# Side-chain swaps in a minibinder against the endodeoxyribonuclease RusA

The starting design is an 84-residue minibinder that uses three helices to lie against a mostly helical surface of its target, the crossover junction endodeoxyribonuclease RusA from Bacillota. All structures and binding outcomes here are computed predictions, not experimental measurements.

Target sequence: MKCIGTSEEEYNTVRQKKRATLVIYRTLSGLNEYTKACRSNKFVGAKMKKTTEDIITWHIMQQKLGHFEGKIKLAFRWYEPNRKRDLDNICFAKKFILDALVSSGTIEADSWRCVVGFTDNFFVDNDNPRIEVDIYEQ

Starting binder sequence: GKEEIKKLFIELFKKILKKFKKIVKEKDIKDEKVLRAAFAYVSEDALEEIANEKGFDEDQTDFFYDIFYEFYDEILEKALAAVQ

Here is the predicted structure of the unmutated complex.
């Protein structure tokens, strides 16, 4: 009875230990931008998606994130230059980030086997728009 | 018109190529996967700079980006040839 044999606080503390932070030094296209590109034609939308994933891959490579084989949780912090975009539009880009984490080999998959949860928090930083992704290994 | 768009994309390609050559040299990039990732990064940086310099509104920016994505593979191929 491992969980009963240790305090819940100790168990939760161990399970929430941060292993890495990915920083993407820009905002990313959200749902509205992606949907508009797809309506232009499917080639434009597909290329936008691939290009966005390659930009994220660049950041992953430069920051040498490594590889996580266990289950992970992610904490997303979205720093927008202003309040013009709705929150659900902004965090749609999580799909591109997860896809890039898989395609770069940083994580095994973005399914329930590997990604067991995430949080989103939103901020305004007009001088340094960016996305911070804390990775917690379970 | 067509003349203005052509002129804009000549300017864009020159800016992309300058940034790409610089980062490839600075990071000693040889691997094609890394080259493609670097290209994506610098090309969106160049797009943003030009849109800001020209004072594009949202519709003009969307149009500019749509054309870039339509010709992405062609621009990438030319940039890769220039550094290899």
């Amino acid at each position: 009875m491992k969980c009963i044999g240790t305090s819940e606080e100790e168990y939760n503390t161990v399970r929430q230990k941060k292993r890495a932070t990915l920083v993407i030094y820009r905002t990313l296209s959200g749902l509205n931008e992606y949907t508009k590109a797809c309506r232009s034609n499917k080639f434009v939308g597909a290329k936008m998606k691939k290009t966005t994933e390659d930009i994220i891959t660049w950041h992953i490579m430069q920051q040498k994130l490594g590889h996580f084989e266990g289950k992970i949780k992610l904490a997303f912090r979205w720093y927008e230059p202003n309040r013009k975009r709705d929150l659900d539009n902004i965090c749609f880009a999580k799909k591109f980030i997860l896809d890039a984490l898989v395609s770069s080999g940083t994580i095994e998959a973005d399914s329930w086997r590997c990604v067991v949860g995430f949080t989103d928090n939103f901020f305004v930083d007009n001088d340094n728009p960016r996305i911070e992704v804390d990775i917690y290994e379970q | 018109g067509k003349e203005e768009i052509k002129k804009l994309f000549i300017e864009l390609f020159k800016k992309i190529l300058k940034k790409f050559k610089k980062i490839v040299k600075e990071k000693d990039i040889k691997d094609e996967k890394v080259l493609r990732a670097a290209f994506a990064y610098v090309s969106e940086d160049a797009l943003e700079e030009i849109a800001n310099e020209k004072g594009f509104d949202e519709d003009q920016t969307d149009f500019f980006y749509d054309i870039f994505y339509e010709f992405y593979d062609e621009i990438l191929e030319k940039a890769l040839a220039a550094v290899q």

At one end of the interface, binder residues Ile23, Ile29, Ala37, Ala38 and Tyr41 gather around target Trp58. Along the binder's third helix, Tyr69 lies against target Val44, Lys47, Met48 and Thr51. Binder Glu44, Asp62 and Asp73 form salt bridges with target Arg26, Lys36 and Lys47, respectively. Each trial makes its swaps in the current lead, the best binder so far.

## Trial 1: E70M and D73W

In the binder's third helix, Glu70 grazes target Phe43 and Val44, while Asp73 pairs with target Lys47. The predicted effect on affinity is strongly detrimental, and both swaps are dropped. Met70 meets target Val44 and makes a backbone hydrogen bond with Lys47, and Trp73 rests on target Lys47 and Lys50. These contacts apparently cannot make up for removing two acids beside a lysine-rich surface.

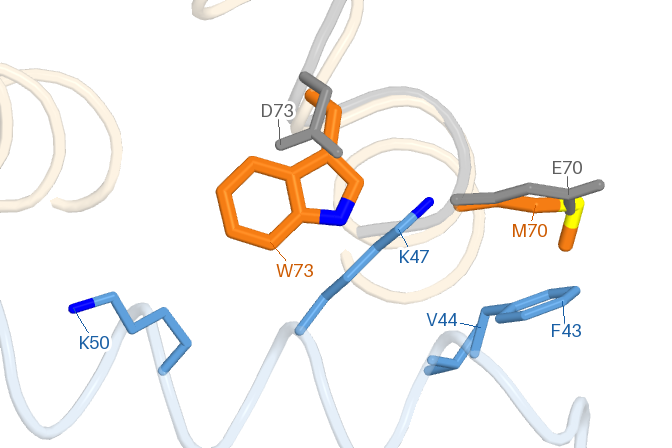
E70M and D73W near target Phe43, Val44, Lys47 and Lys50, with old side chains gray, new ones orange and target residues blue. Throughout, dashed lines are the polar contacts of just the one model drawn; the description keeps to bonds found in a majority of the models.

## Trial 2: A37H and D73R

Binder Ala37, in the second helix, touches target Trp58, and Asp73 bridges to target Lys47. The modelled affinity conferred by the swaps trails that of the current lead, which stays. His37 spans target Asp54, Thr57 and Trp58, but Arg73 finds no lasting partner. Elsewhere, salt bridges form to target Arg26 and Lys36 while contacts with Met61 and Gln62 lapse. Placing a positive charge beside target Lys47 is a plausible cost.

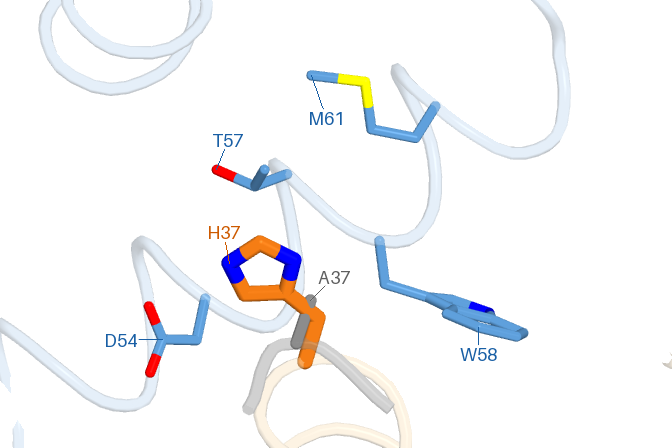
A37H beside target Asp54, Thr57, Trp58 and Met61.

## Trial 3: I29W and E44D

Binder Ile29 reaches target Trp58 from a loop, and Glu44, in the second helix, contacts target Arg26 and Ile55. With these swaps, predicted binding comes out much weaker than for the current lead. Asp44 preserves both contacts, including the salt bridge. Trp29 only skims target Trp58 and Gln62, and binder Lys27 loses its hydrogen bond to the latter, suggesting that the large ring fits the loop poorly.

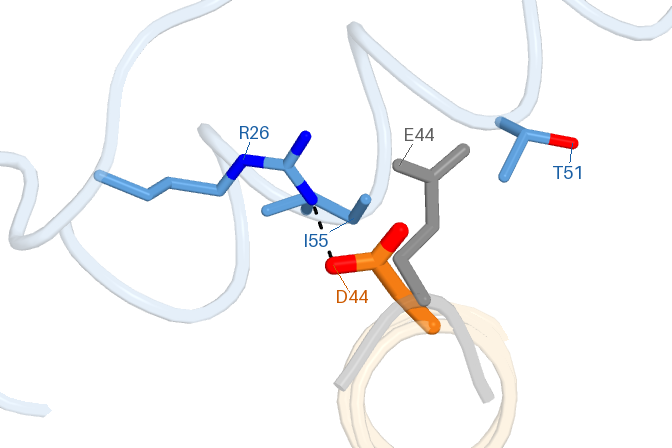
E44D beside target Arg26, Thr51 and Ile55.

## Trial 4: E48W and D73N

Binder Glu48, in the second helix, has no persistent target contact, whereas Asp73 pairs with target Lys47. The expected effect on affinity is severely detrimental. The variant cannot be placed reliably on the target, so its contacts offer no explanation, although neutral asparagine could not retain the salt bridge.

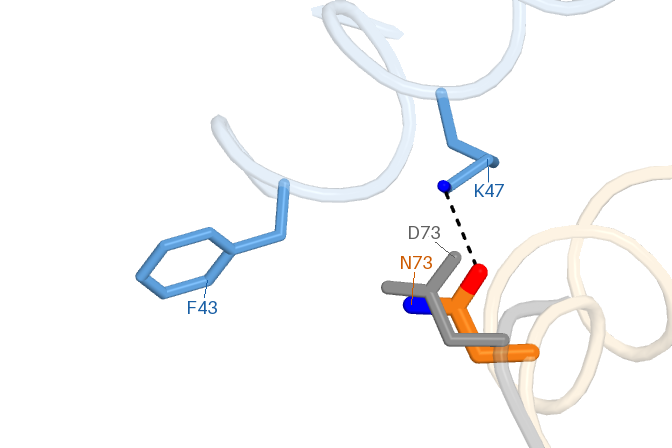
D73N with target Phe43 and Lys47.

## Trial 5: E44Q and Y69Q

Binder Glu44 contacts target Arg26 and Ile55, and Tyr69 covers target Val44, Lys47, Met48 and Thr51. The computed affinity falls far short of the current lead's. Gln44 keeps its neighbours without the salt bridge, Gln69 makes only a backbone hydrogen bond with target Lys47, and binder Asp62 loses its bridge to target Lys36. Loss of the tyrosine's broad packing surface is a likely cause.

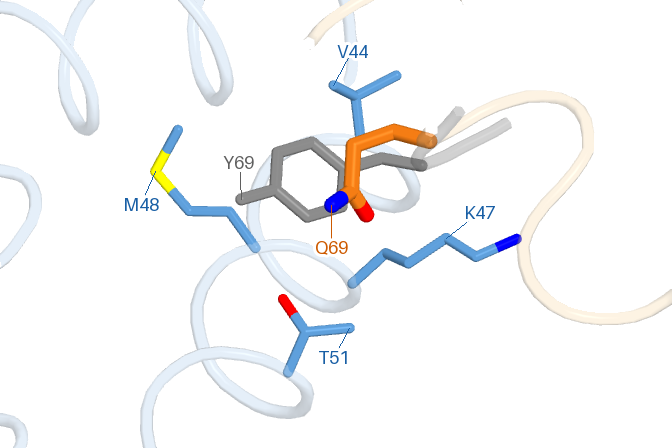
Y69Q with target Val44, Lys47, Met48 and Thr51.

## Trial 6: I23Y and E44P

Binder Ile23, in the first helix, leans on target Trp58, while Glu44 meets target Arg26 and Ile55. Modelled binding comes out far weaker than for the current lead, and no dependable arrangement of the complex emerges. Proline may disrupt the second helix, though crowding by the tyrosine could also contribute.

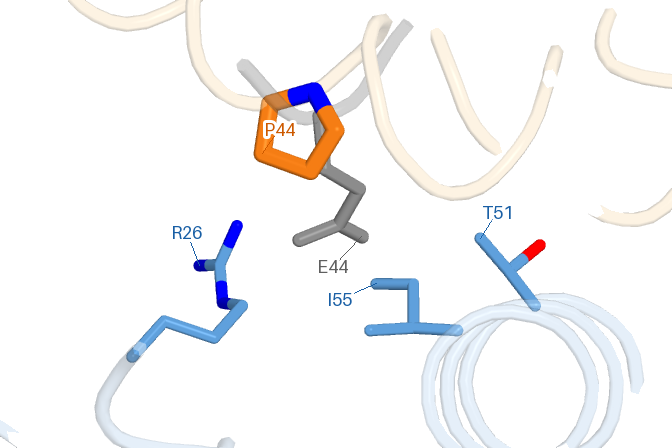
E44P with target Arg26, Thr51 and Ile55.

## Trial 7: A38W and Y69F

Binder Ala38, in the second helix, sits against target Trp58, and Tyr69 occupies the patch around target Met48. The predicted effect on affinity is heavily detrimental. The binder's placement becomes uncertain, leaving no contacts to interpret. Tryptophan may be too bulky here, or the tyrosine hydroxyl may matter; this pair cannot separate the two.

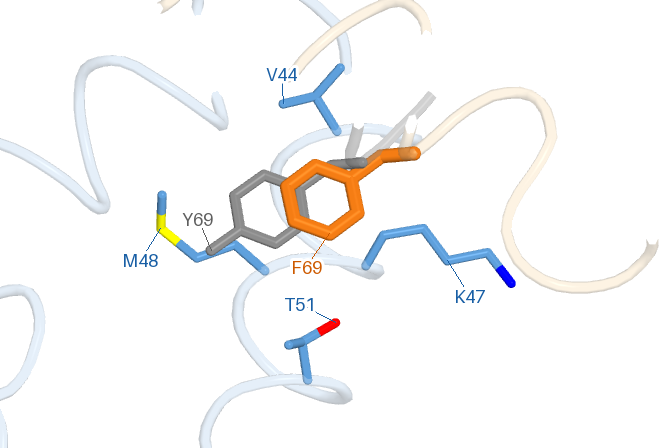
Y69F with target Val44, Lys47, Met48 and Thr51.

## Trial 8: E44M and D66N

Binder Glu44 bridges to target Arg26 and touches Ile55, while Asp66, in the third helix, brushes target Ser40 and Val44. The predicted affinity exceeds that of the current lead, and both swaps are carried forward. Met44 lies against target Arg26 and Ile55, and Asn66 hydrogen-bonds to target Ser40. Flexible nonpolar packing may compensate for the lost salt bridge, but either swap could supply the gain.

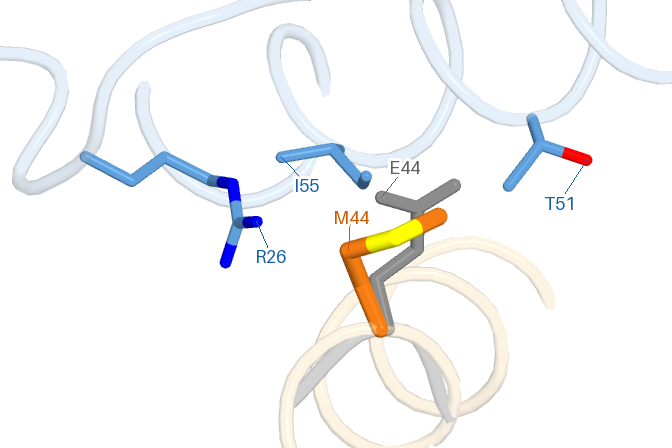
E44M beside target Arg26, Thr51 and Ile55.

## Trial 9: A40F and Y72W

Binder Ala40, in the second helix, touches target Asp54, and Tyr72, in the third, rests on target Lys47 and Thr51. Computed binding comes out much weaker than for the current lead. Phe40 adds target Thr51, while Trp72 contacts target Lys47 and Lys50 and hydrogen-bonds to Thr51 and the Lys47 backbone. However, binder Tyr69 leaves target Lys47, and binder Arg36 approaches the like-charged target Lys50. The larger rings may gain contacts at the expense of the surrounding fit.

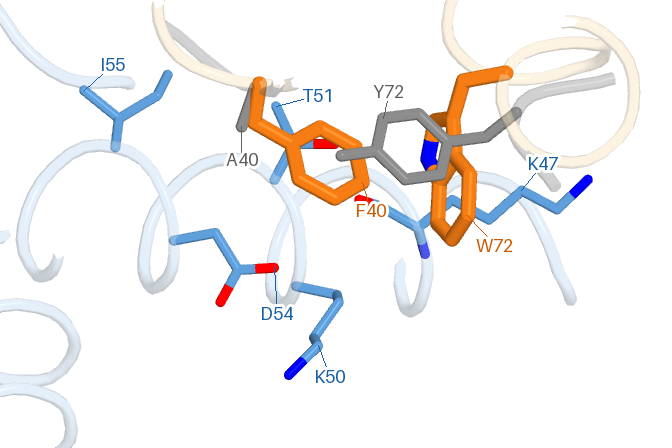
Y72W and A40F with target Lys47, Lys50, Thr51, Asp54 and Ile55.

## Trial 10: A37V and S43A

In the binder's second helix, Ala37 touches target Trp58 and Ser43 has no regular target partner. The expected effect on affinity is beneficial, and this variant becomes the current lead. Val37 reaches target Asp54, Thr57 and Trp58, although binder Val34 releases target Met61. Valine probably fills the space better, while Ala43, still off the interface, may stabilize the helix. Neither contribution is isolated.

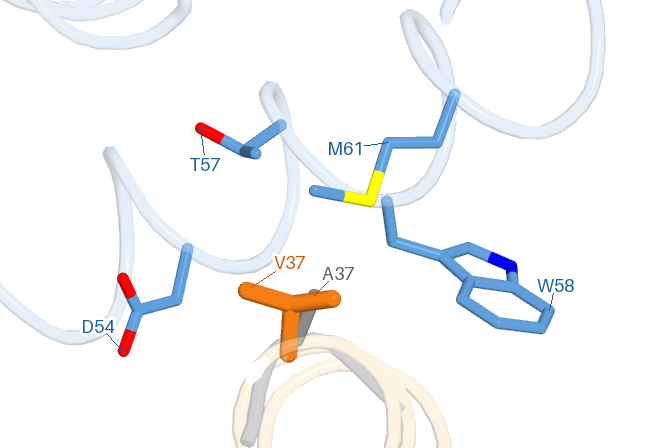
A37V beside target Asp54, Thr57, Trp58 and Met61.

## Trial 11: A38M and E48Q

Binder Ala38 contacts target Trp58, and in the current lead Glu48 forms a salt bridge with target Arg26. The modelled affinity roughly equals that of the current lead, so neither swap is kept. Met38 stays on target Trp58, Gln48 hardly reaches target Arg26, and binder Tyr41 gains contact with target Arg26 and Ile55. Added packing may offset the lost charge pair.

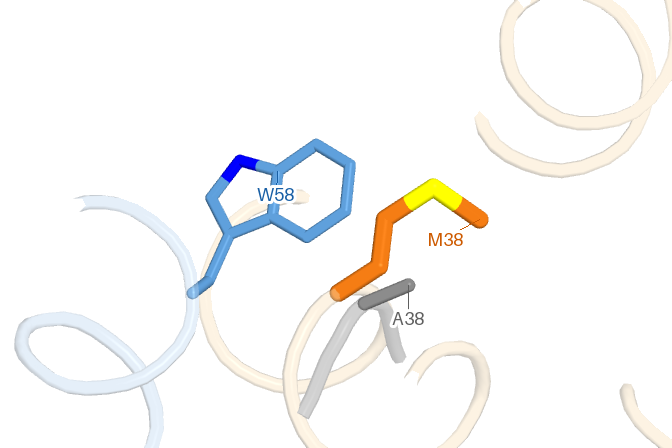
A38M beside target Trp58.

## Trial 12: M44W and D73W

Binder Met44 now lies on target Thr51 and Ile55, and Asp73 still pairs with target Lys47. Predicted binding comes out far weaker than for the current lead. Trp44 meets target Arg26 and Ile55. At target Lys47, Trp73 replaces the salt bridge with packing, binder Glu70 gains a backbone hydrogen bond and binder Tyr72 loses contact. The missing acid is again a suspect, alongside the added bulk.

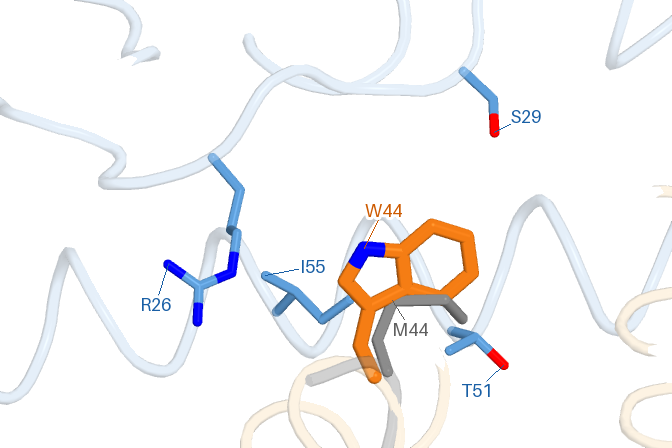
M44W with target Arg26, Ser29, Thr51 and Ile55.

## Trial 13: V37L and D57T

Binder Val37 contacts target Asp54, Thr57 and Trp58, while binder Asp57 lies in a loop without a stable target contact. Essentially no effect on affinity is expected, and the current lead stands. Leu37 keeps those neighbours and, along with binder Val34, reaches target Met61; the new threonine stays unengaged. Valine may already provide most of the useful packing.

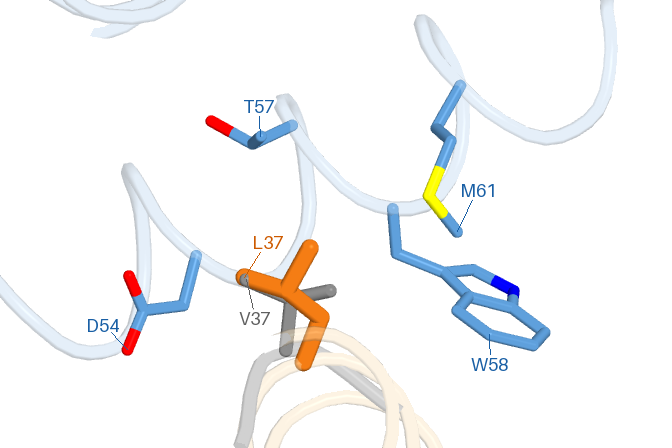
V37L beside target Asp54, Thr57, Trp58 and Met61.

## Trial 14: A38I and D62P

Binder Ala38 touches target Trp58, and Asp62, in the third helix, pairs with target Lys36. The computed affinity trails that of the current lead by a wide margin. Ile38 contacts target Trp58, but binder Ile29 no longer does, although binder Val34 regains target Met61. Target Lys36 loses its salt bridges to both binder positions 58 and 62. Proline plausibly distorts this acidic stretch, and the branched isoleucine may add strain.

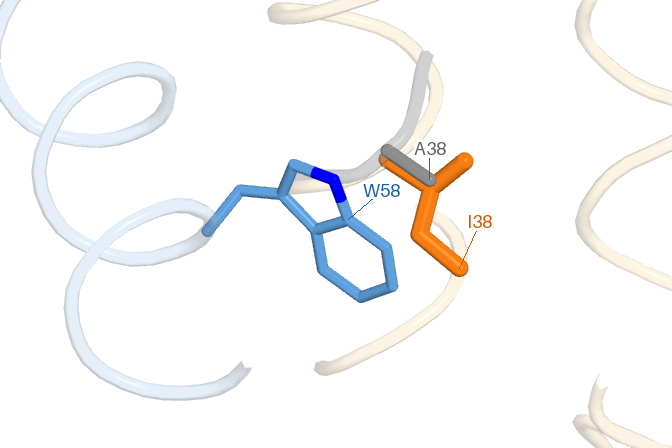
A38I beside target Trp58.

## Trial 15: I23L and N66S

Binder Ile23 rests on target Trp58, while Asn66 hydrogen-bonds to target Ser40 and touches Val44. Modelled binding comes out about equal to that of the current lead, which is retained. Leu23 preserves the tryptophan contact, whereas Ser66 loses the hydrogen bond and only grazes target Val44. That bond therefore appears dispensable, unless the leucine masks its loss.

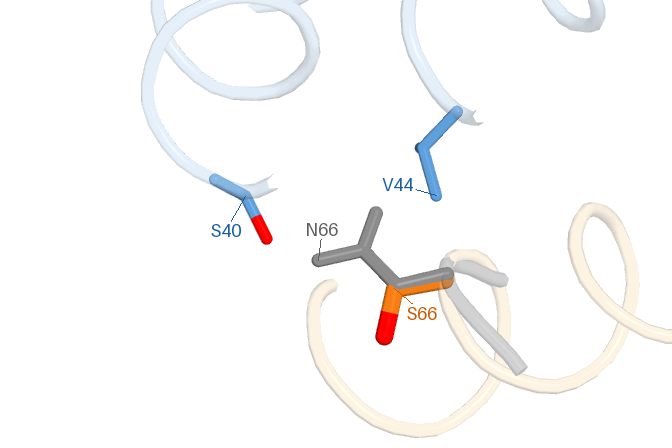
N66S with target Ser40 and Val44.

## Trial 16: K27R and A40Y

Binder Lys27, in the first helix, lies along target Trp58 and hydrogen-bonds to Gln62, and Ala40 touches target Asp54. The predicted effect on affinity is strongly detrimental. The binder shifts: its Tyr40 and Val37 meet target Ile55, and its Tyr41 engages target Arg26 and His59. Arg27 disengages, and binder Ile23 and Ile29 leave target Trp58. As in trial 9, a ring at position 40 may be too large for the original fit.

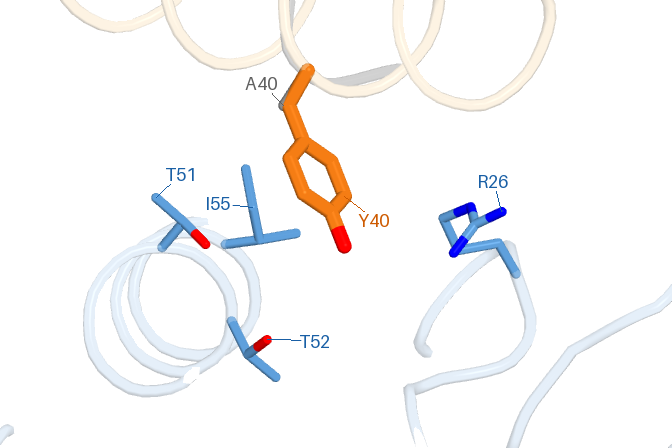
A40Y with target Arg26, Thr51, Thr52 and Ile55, the old binder superimposed on the new pose.

## Trial 17: R36M and Y69E

Binder Arg36, in the second helix, makes no sustained target contact, while Tyr69 covers target Val44, Lys47, Met48 and Thr51. The expected affinity lies far below that of the current lead. Met36 skims target Asp54. Glu69 touches target Lys47 and hydrogen-bonds to Thr51 but abandons Val44 and Met48, and binder Glu58 and Tyr72 lose their target lysine partners. Uncovering the nonpolar patch is the likely cost, as in trial 5.

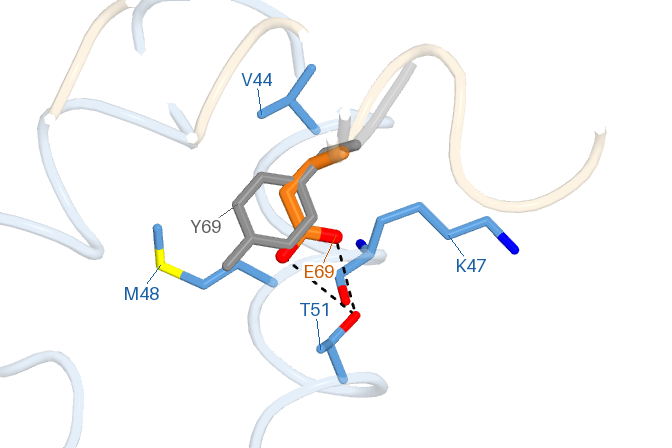
Y69E with target Val44, Lys47, Met48 and Thr51.

## Trial 18: Y41L and A46S

In the binder's second helix, Tyr41 contacts target Trp58 and His59, and Ala46 has no consistent target partner. Computed binding comes out level with the current lead, and the swaps are set aside. Leu41 keeps target Trp58 and exchanges His59 for Ile55, binder Asp45 gains a salt bridge to target Arg26, and Ser46 remains uninvolved. An aromatic ring seems unnecessary at position 41.

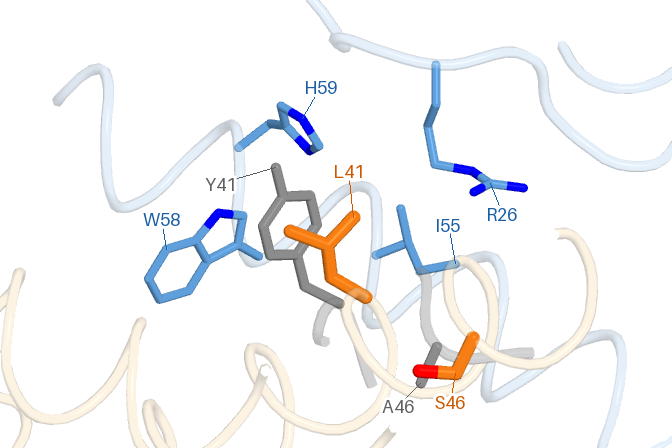
Y41L and A46S with target Arg26, Ile55, Trp58 and His59.

## Trial 19: V37L and F63T

Binder Val37 sits against target Asp54, Thr57 and Trp58, while Phe63, in the third helix, holds no lasting target contact. No appreciable effect on affinity is predicted, and the current lead stays. Leu37 retains the same partners, binder Val34 picks up target Met61, and Thr63 stays off the interface. Together with trial 13, this suggests that leucine and valine serve similarly here.

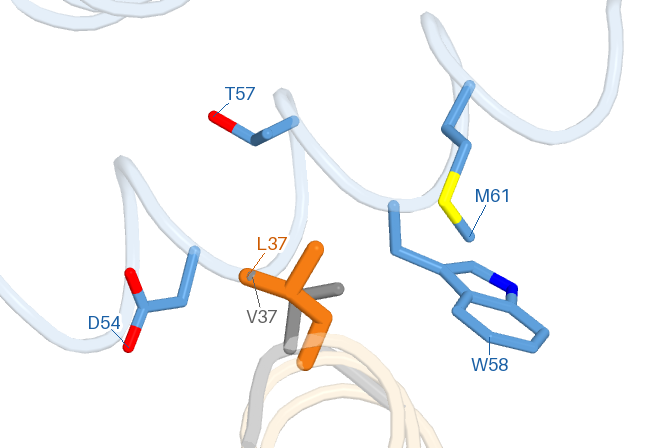
V37L with target Asp54, Thr57, Trp58 and Met61.

## The final design and what the target favors

The best design overall comes from trial 10 and carries A37V, S43A, E44M and D66N. Its predicted binding is far stronger than that of the starting design, and its interface is modelled with confidence.

Final binder sequence: GKEEIKKLFIELFKKILKKFKKIVKEKDIKDEKVLRVAFAYVAMDALEEIANEKGFDEDQTDFFYNIFYEFYDEILEKALAAVQ

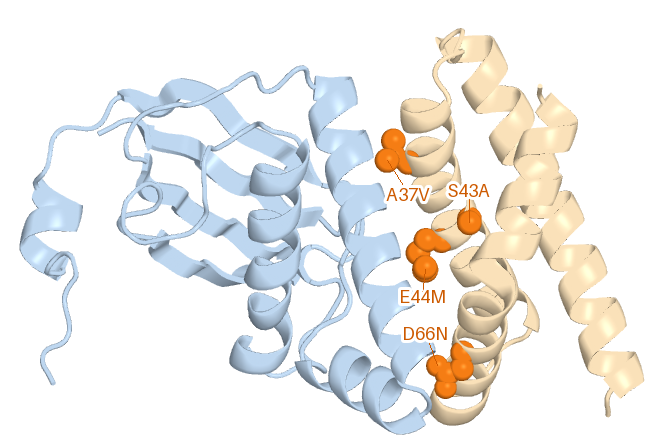
The whole final complex, with the target pale blue, the binder pale orange and side chains that differ from the start as orange spheres.

The predictions favor a binder that covers two nonpolar sites, although paired swaps make each positional preference an inference. Target Trp58 is enclosed by binder Ile23, Lys27, Ile29, Val37, Ala38 and Tyr41. A medium aliphatic side chain suits position 37, and leucine at 23 or 41 and methionine at 38 appear tolerated. The patch around target Val44 and Met48 favors binder Tyr69, with Tyr72 alongside. Between the sites, the favored binder residues are a small alanine at 40 and a flexible methionine at 44.

Around this core, the predictions favor acids facing the target's basic residues: binder Asp73 with target Lys47, binder Glu58 and Asp62 with target Lys36, and, less critically, binder Glu48 with target Arg26. A neutral polar residue, asparagine or serine, suits binder position 66.

Every variant that replaces binder Tyr69 or Asp73 is predicted to bind more weakly. The predictions also argue against proline within the contacting helices, aromatic rings at position 40, and tryptophan at the interface positions tried, even where the larger side chain adds contacts.